Editing an antibody against the repressor SmtB

The target is SmtB, a helix-turn-helix transcriptional repressor from Corynebacterium. The site combines helical surfaces, where hydrophobic and charged side chains sit close together, with a short loop.

Target sequence, possibly one domain of the protein: MPEHTDASSALHAHNRAASTVLGALGSEIRISILALLIEREYLVSELVTQLHRPQPLISQHLRVLKNAGIVVSHPQGRSRCYRLRTPELSDLFREIISLAATAHQYLPPATSAHTATQSDVD

Starting antibody Fv: VH: QVQLQESGPGLVKPSETLSLTCTVSGFSVNLYYIHWVRQAPGKGLEWLGVIFLTFLKKYNTPFTSRLTISVDTSKNQFSLKLSSVTAADTAVYYCARSEQGAFDHWGQGTLVTVSS VL: EIVLTQSPDFQSVTPKEKVTITCRASQSVGNLLHWYQQKPDQSPKLLIKHANELLSGIPSRFSGSGSGTDFTLTINSLEAEDAATYYCQQNKPALGTFGQGTKLEIK

Backbone model:
């Protein structure tokens, strides 16, 4: 009987969890971080080098991904190494990119894609 | 069924540019890390470079000044250009797809000979 | 840069024997070490990824072990079709370096 508790409460919990994951993915820089992480784990310093972005910004976005349960970290020497929490997240990432490639042909030109990176700083 | 196939001229003159194309099927070129690897006759495998999402490129250090890797998503192809070739660039050239860092699918390879 | 050194360069072995090939990395690569088989006039074939994960369809006589800098490919009860050159490869950092290869011949 407990597994059949209030269906409305279970629905809200699922929606909140999904919203958290989708919110963590809704950033150009976080998508770029994930593009690297589908290949292998990275040190923060390596991500900084590969993406040409400041370390405080990279660390901030890694924290968002970690808090959403998308990535995990472990210490490696004096730095931290990040990877996808499960390898199956690679397939999810590819489906998102595939969908985005299809949807791109329907986006308005110029005005929206470049302003999204400014919202990632908050 | 994932397949990769290299194509290009078999003979290139010294100092010219070597150009190769890899045509793939069973996946989209922009969704996977795709690499060029070569093998000189009787020698080992040498990694040349990688591309992902058209902008994530990395080249092996000796080749950074001569190598360009690019993608044409409309043709599901990616390409290699190697400038200023010498006899040392004679090799079988492979394209390969990686998954989690390992090269799980390879083309059949194409021999390029650099000779006057 | 990371150098992978394989041992031996060449080995002639009798069928049914156990064969061990080693790969030593000049720096730690964690478990980011992969093994390939290449038969004459063929493309390389992935056998083992991440040091010890055997690919589907690869015979169970193949196994891998090691981490960090020292890795081993083992072939239990060698078969004639295993005559090939074997390569290790790493991608830490994001460069795909290969060992120089180990050629096995069967007698």
């Amino acid at each position: 009987m407990p597994e059949h508790t209030d269906a409305s409460s279970a629905l809200h919990a699922h929606n909140r969890a999904a919203s958290t994951v989708l919110g963590a993915l809704g950033s150009e820089i976080r998508i770029s971080i994930l593009a690297l992480l589908i290949e292998r784990e990275y040190l923060v310093s390596e991500l900084v080098t590969q993406l040409h972005r400041p370390q405080p910004l990279i660390s901030q976005h890694l924290r968002v991904l970690k808090n959403a349960g998308i990535v995990v970290s472990h210490p490696q020497g004096r730095s931290r190494c990040y990877r996808l929490r499960t390898p199956e997240l690679s397939d999810l990432f590819r489906e998102i990119i595939s969908l985005a490639a299809t949807a791109h042909q329907y986006l308005p030109p110029a005005t929206s894609a470049h302003t999204a990176t400014q919202s990632d700083v908050d | 069924q994932v397949q990769l196939q290299e194509s290009g001229p078999g003979l290139v003159k010294p100092s010219e540019t070597l150009s190769l194309t890899c045509t793939v099927s069973g996946f989209s070129v922009n969704l996977y890390y795709i690499h060029w690897v070569r093998q000189a006759p009787g020698k080992g495998l040498e990694w040349l470079g990688v591309i992902f999402l058209t902008f994530l490129k990395k080249y092996n250090t000796p080749f950074t000044s001569r190598l360009t890797i690019s993608v044409d998503t409309s043709k599901n192809q990616f390409s290699l250009k190697l400038s200023s070739v010498t006899a040392a660039d004679t090799a079988v050239y492979y394209c390969a797809r990686s998954e989690q860092g390992a090269f799980d699918h390879w083309g059949q390879g194409t021999l390029v000979t650099v000779s006057s | 840069e990371i150098v992978l050194t394989q041992s031996p360069d060449f080995q002639s072995v009798t069928p049914k024997e156990k064969v061990t090939i080693t790969c030593r990395a000049s720096q730690s690569v964690g478990n980011l070490l992969h093994w390939y088989q290449q038969k004459p006039d063929q493309s390389p074939k992935l056998l083992i990824k991440h040091a010890n994960e055997l690919l589907s369809g690869i015979p169970s006589r193949f196994s891998g072990s090691g981490s960090g800098t020292d890795f081993t490919l083992t072939i239990n009860s060698l078969e004639a079709e295993d005559a090939a050159t074997y390569y290790c490869q790493q991608n830490k950092p994001a460069l795909g370096t290969f060992g120089q290869g180990t050629k096995l011949e069967i007698k």

None of these antibodies has been made or tested, and all structures and binding effects are predictions. Numbering is sequential along each chain, and antibody residues are marked heavy or light.

At the start, heavy CDR-H1 and CDR-H2 lie against the target's helices around Ala35, Ile38 and Ile97. Heavy CDR-H3 meets target Glu39 and Arg94, while light CDR-L1 touches target Arg40. Each variant is built from, and compared with, the best design so far, called the incumbent.

Variant 1 combines heavy p.Tyr32Glu and p.His35Asn in CDR-H1. The tyrosine rests against target Arg94, and the histidine grazes target Glu39. Predicted binding is weaker, so the incumbent stays. The variant has no reliable pose from which to read contacts. Glutamate might seem a natural partner for arginine, but it may not replace the packing of an aromatic ring, and either edit could be responsible.

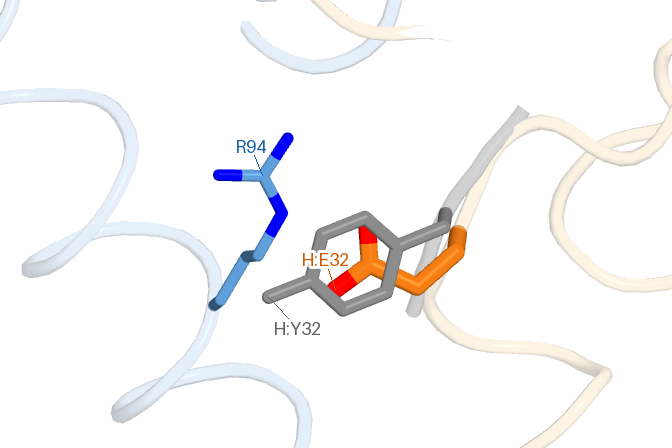
Heavy p.Tyr32Glu is laid onto the earlier design's pose beside target Arg94, with the old side chain gray, the new one orange and the target blue. Dashes in these pictures mark polar contacts in a single prediction; only those that persist from model to model count as bonds in the text.

Variant 2 makes light p.Lys92Arg in CDR-L3, where the lysine only brushes target Gln76. Predicted affinity increases greatly, and this becomes the incumbent. The arginine forms salt bridges with target Glu41 and Glu46, despite lying near the positive target Arg40. Light Leu32 also gains contact with target Glu41, while heavy Leu31 leaves target Ser98. Since the charge is unchanged, arginine's longer reach and broad, hydrogen-bonding guanidinium group probably explain the gain.

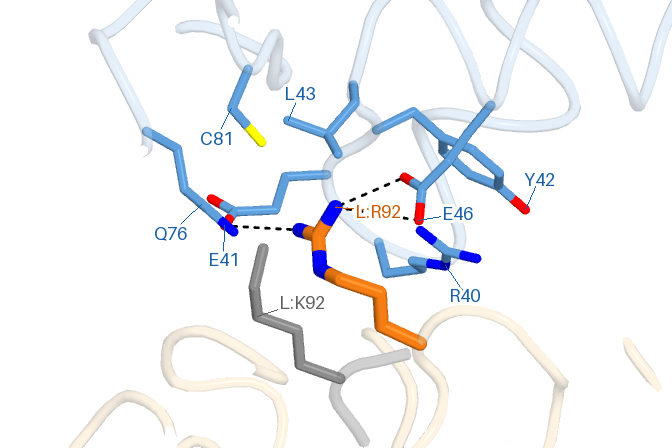
Light p.Lys92Arg is shown with target residues including Arg40, Glu41, Glu46 and Gln76.

Variant 3 pairs heavy p.Leu31Tyr with light p.Arg92Lys. The CDR-H1 leucine lies against target Arg94 and Ile97 and makes a backbone hydrogen bond to the former; the arginine holds the glutamate salt bridges. The predicted loss is large, and neither edit is kept. No dependable pose emerges. Undoing the previous gain is a likely cause, which leaves the effect of the bulkier tyrosine unknown.

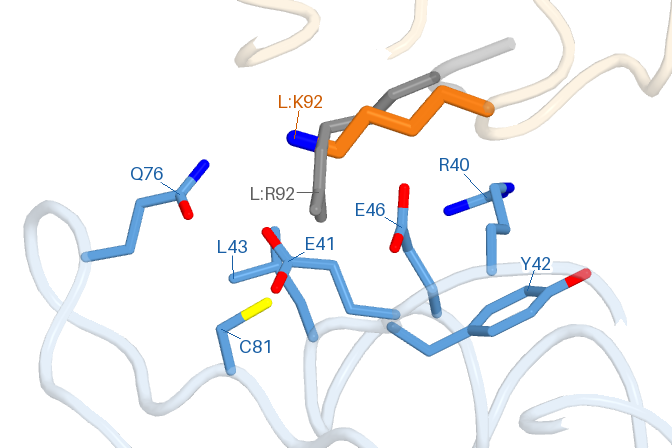
Light p.Arg92Lys is shown with target residues including Arg40, Glu41, Glu46 and Gln76.

Variant 4 brings heavy p.Thr54Asn and p.Lys58Trp to CDR-H2. The threonine has no lasting target contact, whereas the lysine hydrogen-bonds to target Gln50. Computed binding is about level, and the incumbent stands. The asparagine also makes no steady contact. The tryptophan keeps the hydrogen bond and leans on target Leu36 and Gln50, suggesting that extra contact here need not be useful contact.

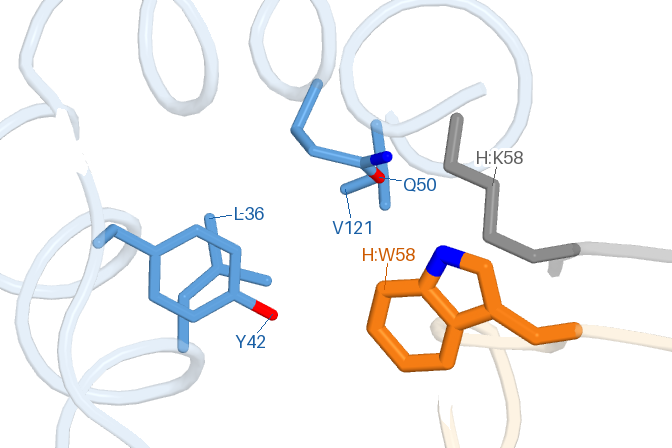
Heavy p.Lys58Trp appears with target Leu36, Tyr42, Gln50 and Val121.

Variant 5 makes light p.Pro93Ser in CDR-L3, where the proline skims target Arg40 and Glu46. Computed binding goes up, and the edit is carried forward. The serine has no persistent target contact, but neighbouring light Arg92 gains a backbone hydrogen bond to target Arg40, while light Leu32 loses its contact with target Glu41. Removing proline's ring may free the backbone to settle more favourably.

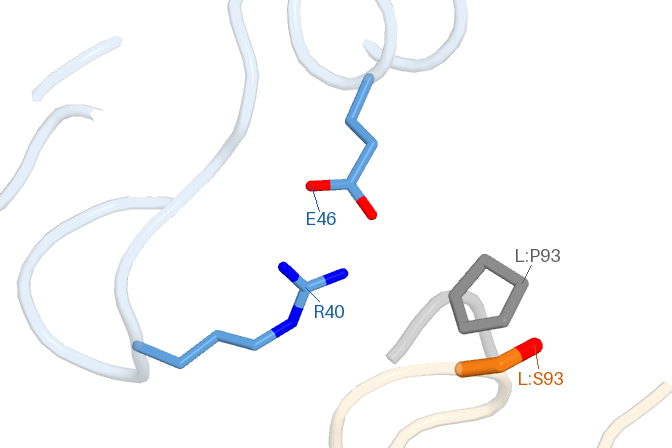
Light p.Pro93Ser is drawn beside target Arg40 and Glu46.

Variant 6 combines heavy p.Phe55Trp and p.Lys58Asn in CDR-H2. The phenylalanine has no stable partner on the target, and the lysine bonds to target Gln50. Predicted binding is stronger, and both edits join the incumbent. The tryptophan rests on target Ser32 and Leu51, while the asparagine only just reaches Gln50. Heavy Leu53 and Leu56 gain packing against target Phe93 and Ala35, respectively. The larger ring plausibly fills a gap against the helices, although the edits cannot be credited separately.

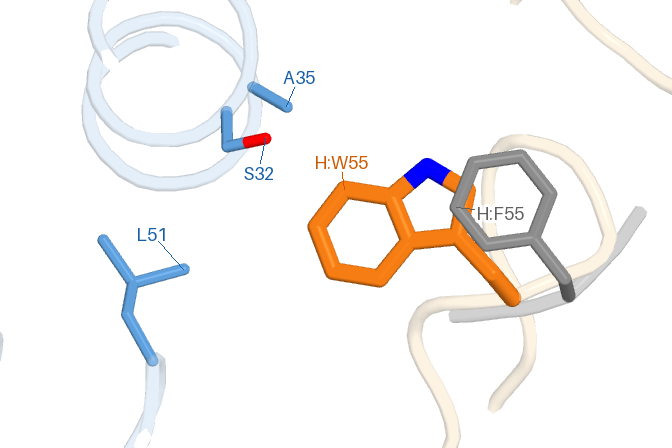
Heavy p.Phe55Trp is shown with target Ser32, Ala35 and Leu51.

Variant 7 makes heavy p.Gly101His in CDR-H3. The glycine hydrogen-bonds to target Glu39, including a direct link between the two backbones. Predicted affinity decreases sharply, and the edit is dropped. The histidine still bonds to Glu39 and presses against it and target Arg40, but the backbone-to-backbone link is gone. Heavy Leu31 and Leu53 also lose packing against target Arg94 and Ile97, respectively. A side chain here seems to prevent close approach and disturb the wider interface.

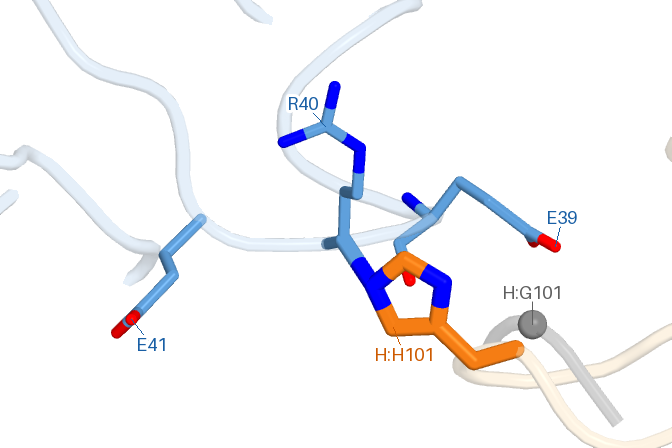
Heavy p.Gly101His appears with target Glu39, Arg40 and Glu41.

Variant 8 joins heavy p.Gly101Pro with light p.Asn91Leu in CDR-L3. The old residues make backbone hydrogen bonds to target Glu39 and Arg40, respectively. Predicted binding is far weaker, so the incumbent remains. The variant cannot be placed with confidence. Proline lacks a backbone amide hydrogen and restricts loop shape, so it could well break the glycine's pairing, though the light edit may contribute.

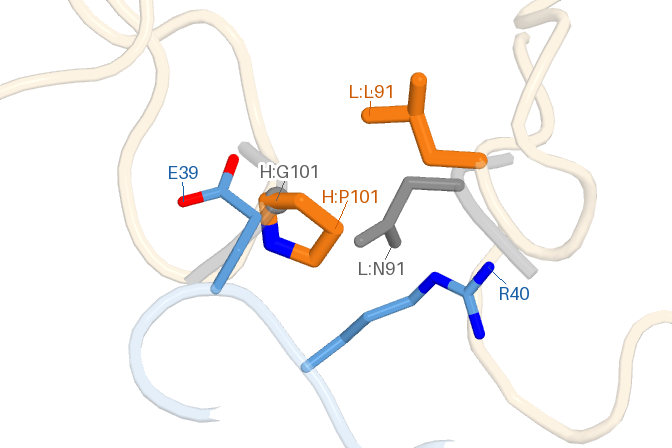
Heavy p.Gly101Pro and light p.Asn91Leu are drawn with target Glu39 and Arg40.

Variant 9 carries heavy p.Leu31Asp and p.Trp55Tyr. In the incumbent, the leucine lies against target Arg94, Ile97 and Ser98, and the tryptophan against target Ser32 and Leu51. Computed binding goes down steeply, and both edits are discarded. The aspartate keeps only the backbone bond to Arg94, the tyrosine merely grazes Ser32, and heavy Leu53 loses target Phe93. Lost nonpolar packing at either or both positions is the likely cause.

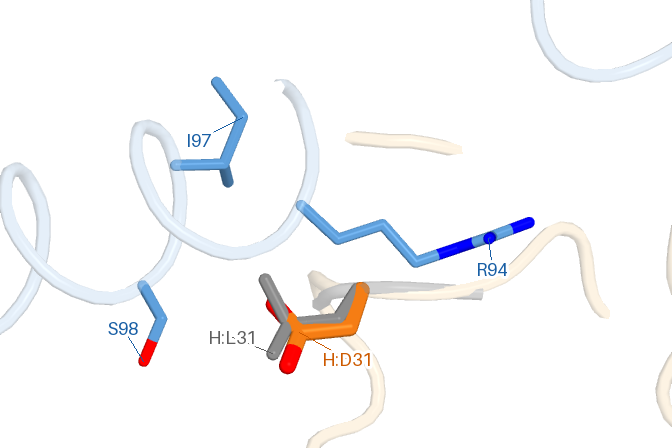
Heavy p.Leu31Asp is shown with target Arg94, Ile97 and Ser98.

Variant 10 makes heavy p.Asn30Leu in CDR-H1 and heavy p.Lys57Ile in CDR-H2. The asparagine brushes target Ile97, and the lysine has no steady target contact. The result is a predicted gain, and both edits are kept. The leucine now sits against Ile97, while the isoleucine remains unengaged. Matching one hydrophobic side chain with another is the visible explanation, but an indirect effect of the isoleucine is possible.

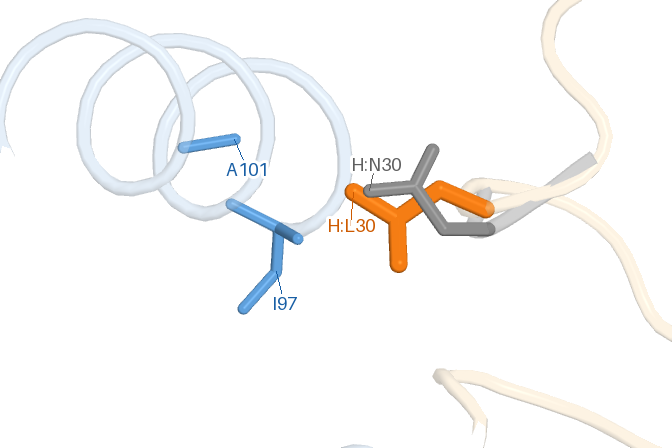
Heavy p.Asn30Leu appears beside target Ile97 and Ala101.

Variant 11 makes heavy p.Ser98Asp in CDR-H3, where the serine hydrogen-bonds to target Glu39. Predicted affinity is much lower, and the serine stays. There is no trustworthy pose to inspect. The probable trouble is that a hydrogen-bond donor gives way to a negative charge, right beside a negatively charged partner.

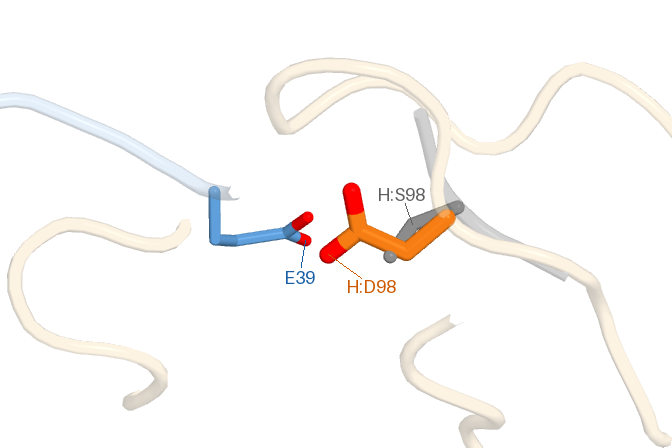
Heavy p.Ser98Asp is laid onto the earlier design's pose beside target Glu39.

Variant 12 combines heavy p.Gln100Met and p.Gly101Phe in CDR-H3. The glutamine lightly touches target Ile38, Glu39 and Pro87, and the glycine pairs with the Glu39 backbone. A large predicted loss follows, leaving the incumbent in place. The methionine skims Ile38 and Glu39. The phenylalanine contacts Glu39 and retains a hydrogen bond, but loses the backbone pairing, and light Leu32 comes off target Arg40. The resemblance to the histidine variant points to replacing glycine as the main cause.

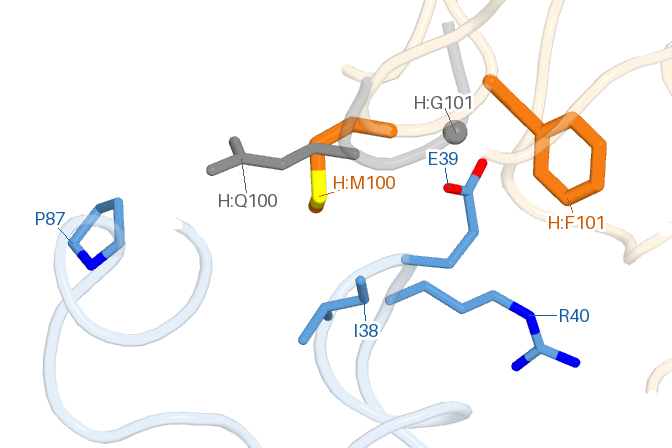
Heavy p.Gly101Phe and p.Gln100Met are shown with target Ile38, Glu39, Arg40 and Pro87.

Variant 13 makes heavy p.Ser98Thr, replacing the serine that bonds to target Glu39. Predicted affinity is essentially unchanged, and the edit is not adopted. The threonine makes the same hydrogen bond. Taken with the aspartate result, this suggests that a neutral hydroxyl suits the position and that an extra methyl group fits.

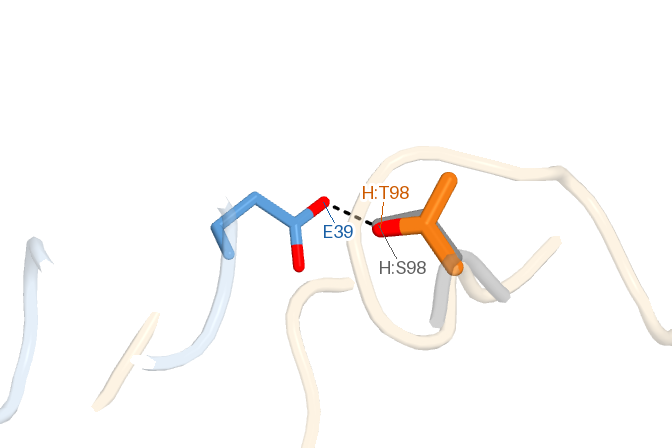
Heavy p.Ser98Thr is drawn beside target Glu39.

Variant 14 pairs light p.Leu32Ala in CDR-L1 with light p.Glu53Thr in CDR-L2. The leucine rests on target Arg40, while the glutamate has no regular target partner. Computed binding holds about steady, and the incumbent is retained. Neither new residue makes lasting contact. Light Asn91 loses its bond to target Arg40 and light Arg92 its salt bridge to target Glu41, but heavy Gln100 gains a backbone bond to target Glu39. These changes may offset each other, or the lost contacts may matter little.

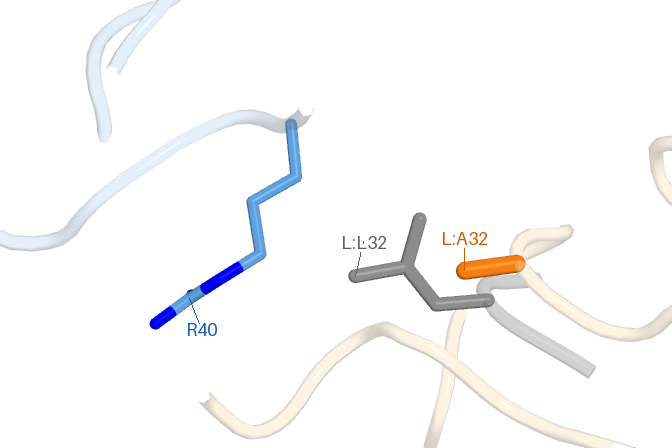
Light p.Leu32Ala is shown beside target Arg40.

Variant 15 combines heavy p.Tyr33Arg in CDR-H1 with light p.Leu95Pro in CDR-L3. The tyrosine bonds to the backbone of target Ala35 and lies against target Ile38 and Glu39; the leucine has no steady target contact. Predicted affinity decreases, and neither edit is kept. The arginine preserves the tyrosine's contacts except with Ile38, the proline stays unengaged, and light Arg92 loses its bridge to target Glu41. That bridge also disappears in variant 14 without net cost, so lost ring packing or a stiffened light loop seems the likelier cause.

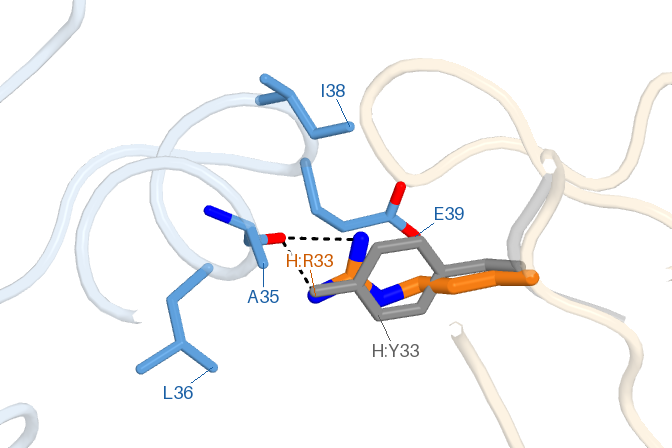
Heavy p.Tyr33Arg appears with target Ala35, Leu36, Ile38 and Glu39.

Variant 16 makes heavy p.Glu99Asp in CDR-H3 and light p.Asn52Thr in CDR-L2. The glutamate forms a salt bridge with target Arg94, and the asparagine has no consistent target contact. Predicted binding is much the same, so the incumbent stays. The aspartate keeps the bridge, the threonine finds no partner, and heavy Gln100 gains a backbone bond to target Glu39. Either acid apparently reaches the flexible arginine.

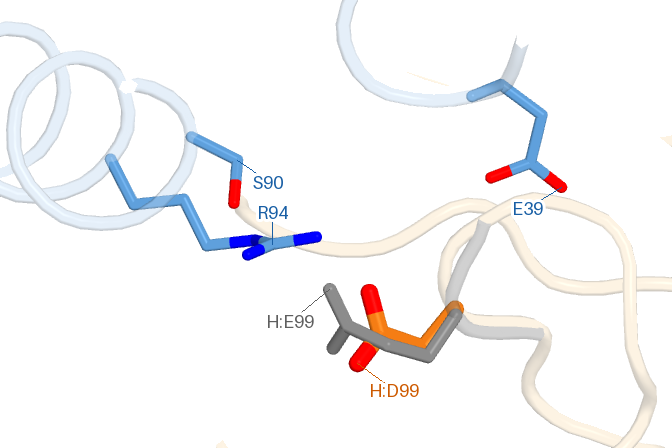
Heavy p.Glu99Asp is shown with target Glu39, Ser90 and Arg94.

The best design overall is variant 10, which carries heavy p.Asn30Leu, p.Phe55Trp, p.Lys57Ile and p.Lys58Asn with light p.Lys92Arg and p.Pro93Ser. Its predicted binding is far stronger than that of the starting design. Its interface is modelled with confidence and includes a hydrogen bond from heavy Asn58 to target Gln50.

Final sequence: VH: QVQLQESGPGLVKPSETLSLTCTVSGFSVLLYYIHWVRQAPGKGLEWLGVIFLTWLINYNTPFTSRLTISVDTSKNQFSLKLSSVTAADTAVYYCARSEQGAFDHWGQGTLVTVSS VL: EIVLTQSPDFQSVTPKEKVTITCRASQSVGNLLHWYQQKPDQSPKLLIKHANELLSGIPSRFSGSGSGTDFTLTINSLEAEDAATYYCQQNRSALGTFGQGTKLEIK

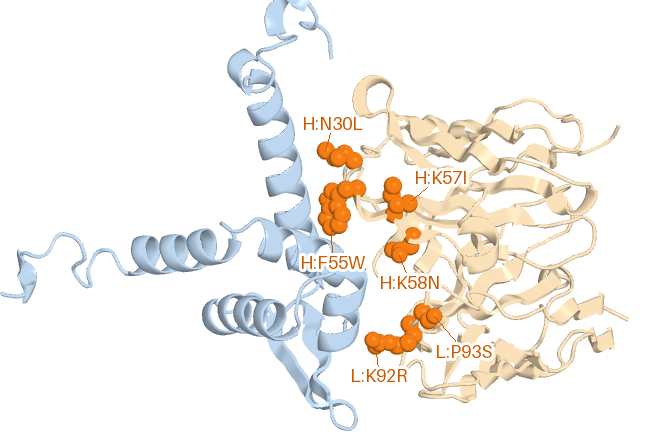
The whole final complex shows the target in pale blue, the binder in pale orange and the side chains that differ from the start as orange spheres.

Against the target's helices, the predictions favor hydrophobic and aromatic side chains: heavy Leu30, Leu31 and Leu53 around target Ile97, heavy Tyr32 on target Arg94, heavy Tyr33 and Phe52 at target Ile38, and heavy Trp55 reaching target Leu51. The support here comes from paired edits or contacts alone, so individual contributions remain uncertain.

At the charged part of the site, they most clearly favor arginine at light 92, facing target Glu41 and Glu46, with serine rather than proline at light 93. Target Glu39 is best met by glycine at heavy 101 and a small hydroxyl side chain at heavy 98, and target Arg94 by either acid at heavy 99. The predictions argue against bulk or proline at heavy 101, a negative charge at heavy 98 and, more tentatively, charged replacements for the packing residues at heavy 31 to 33.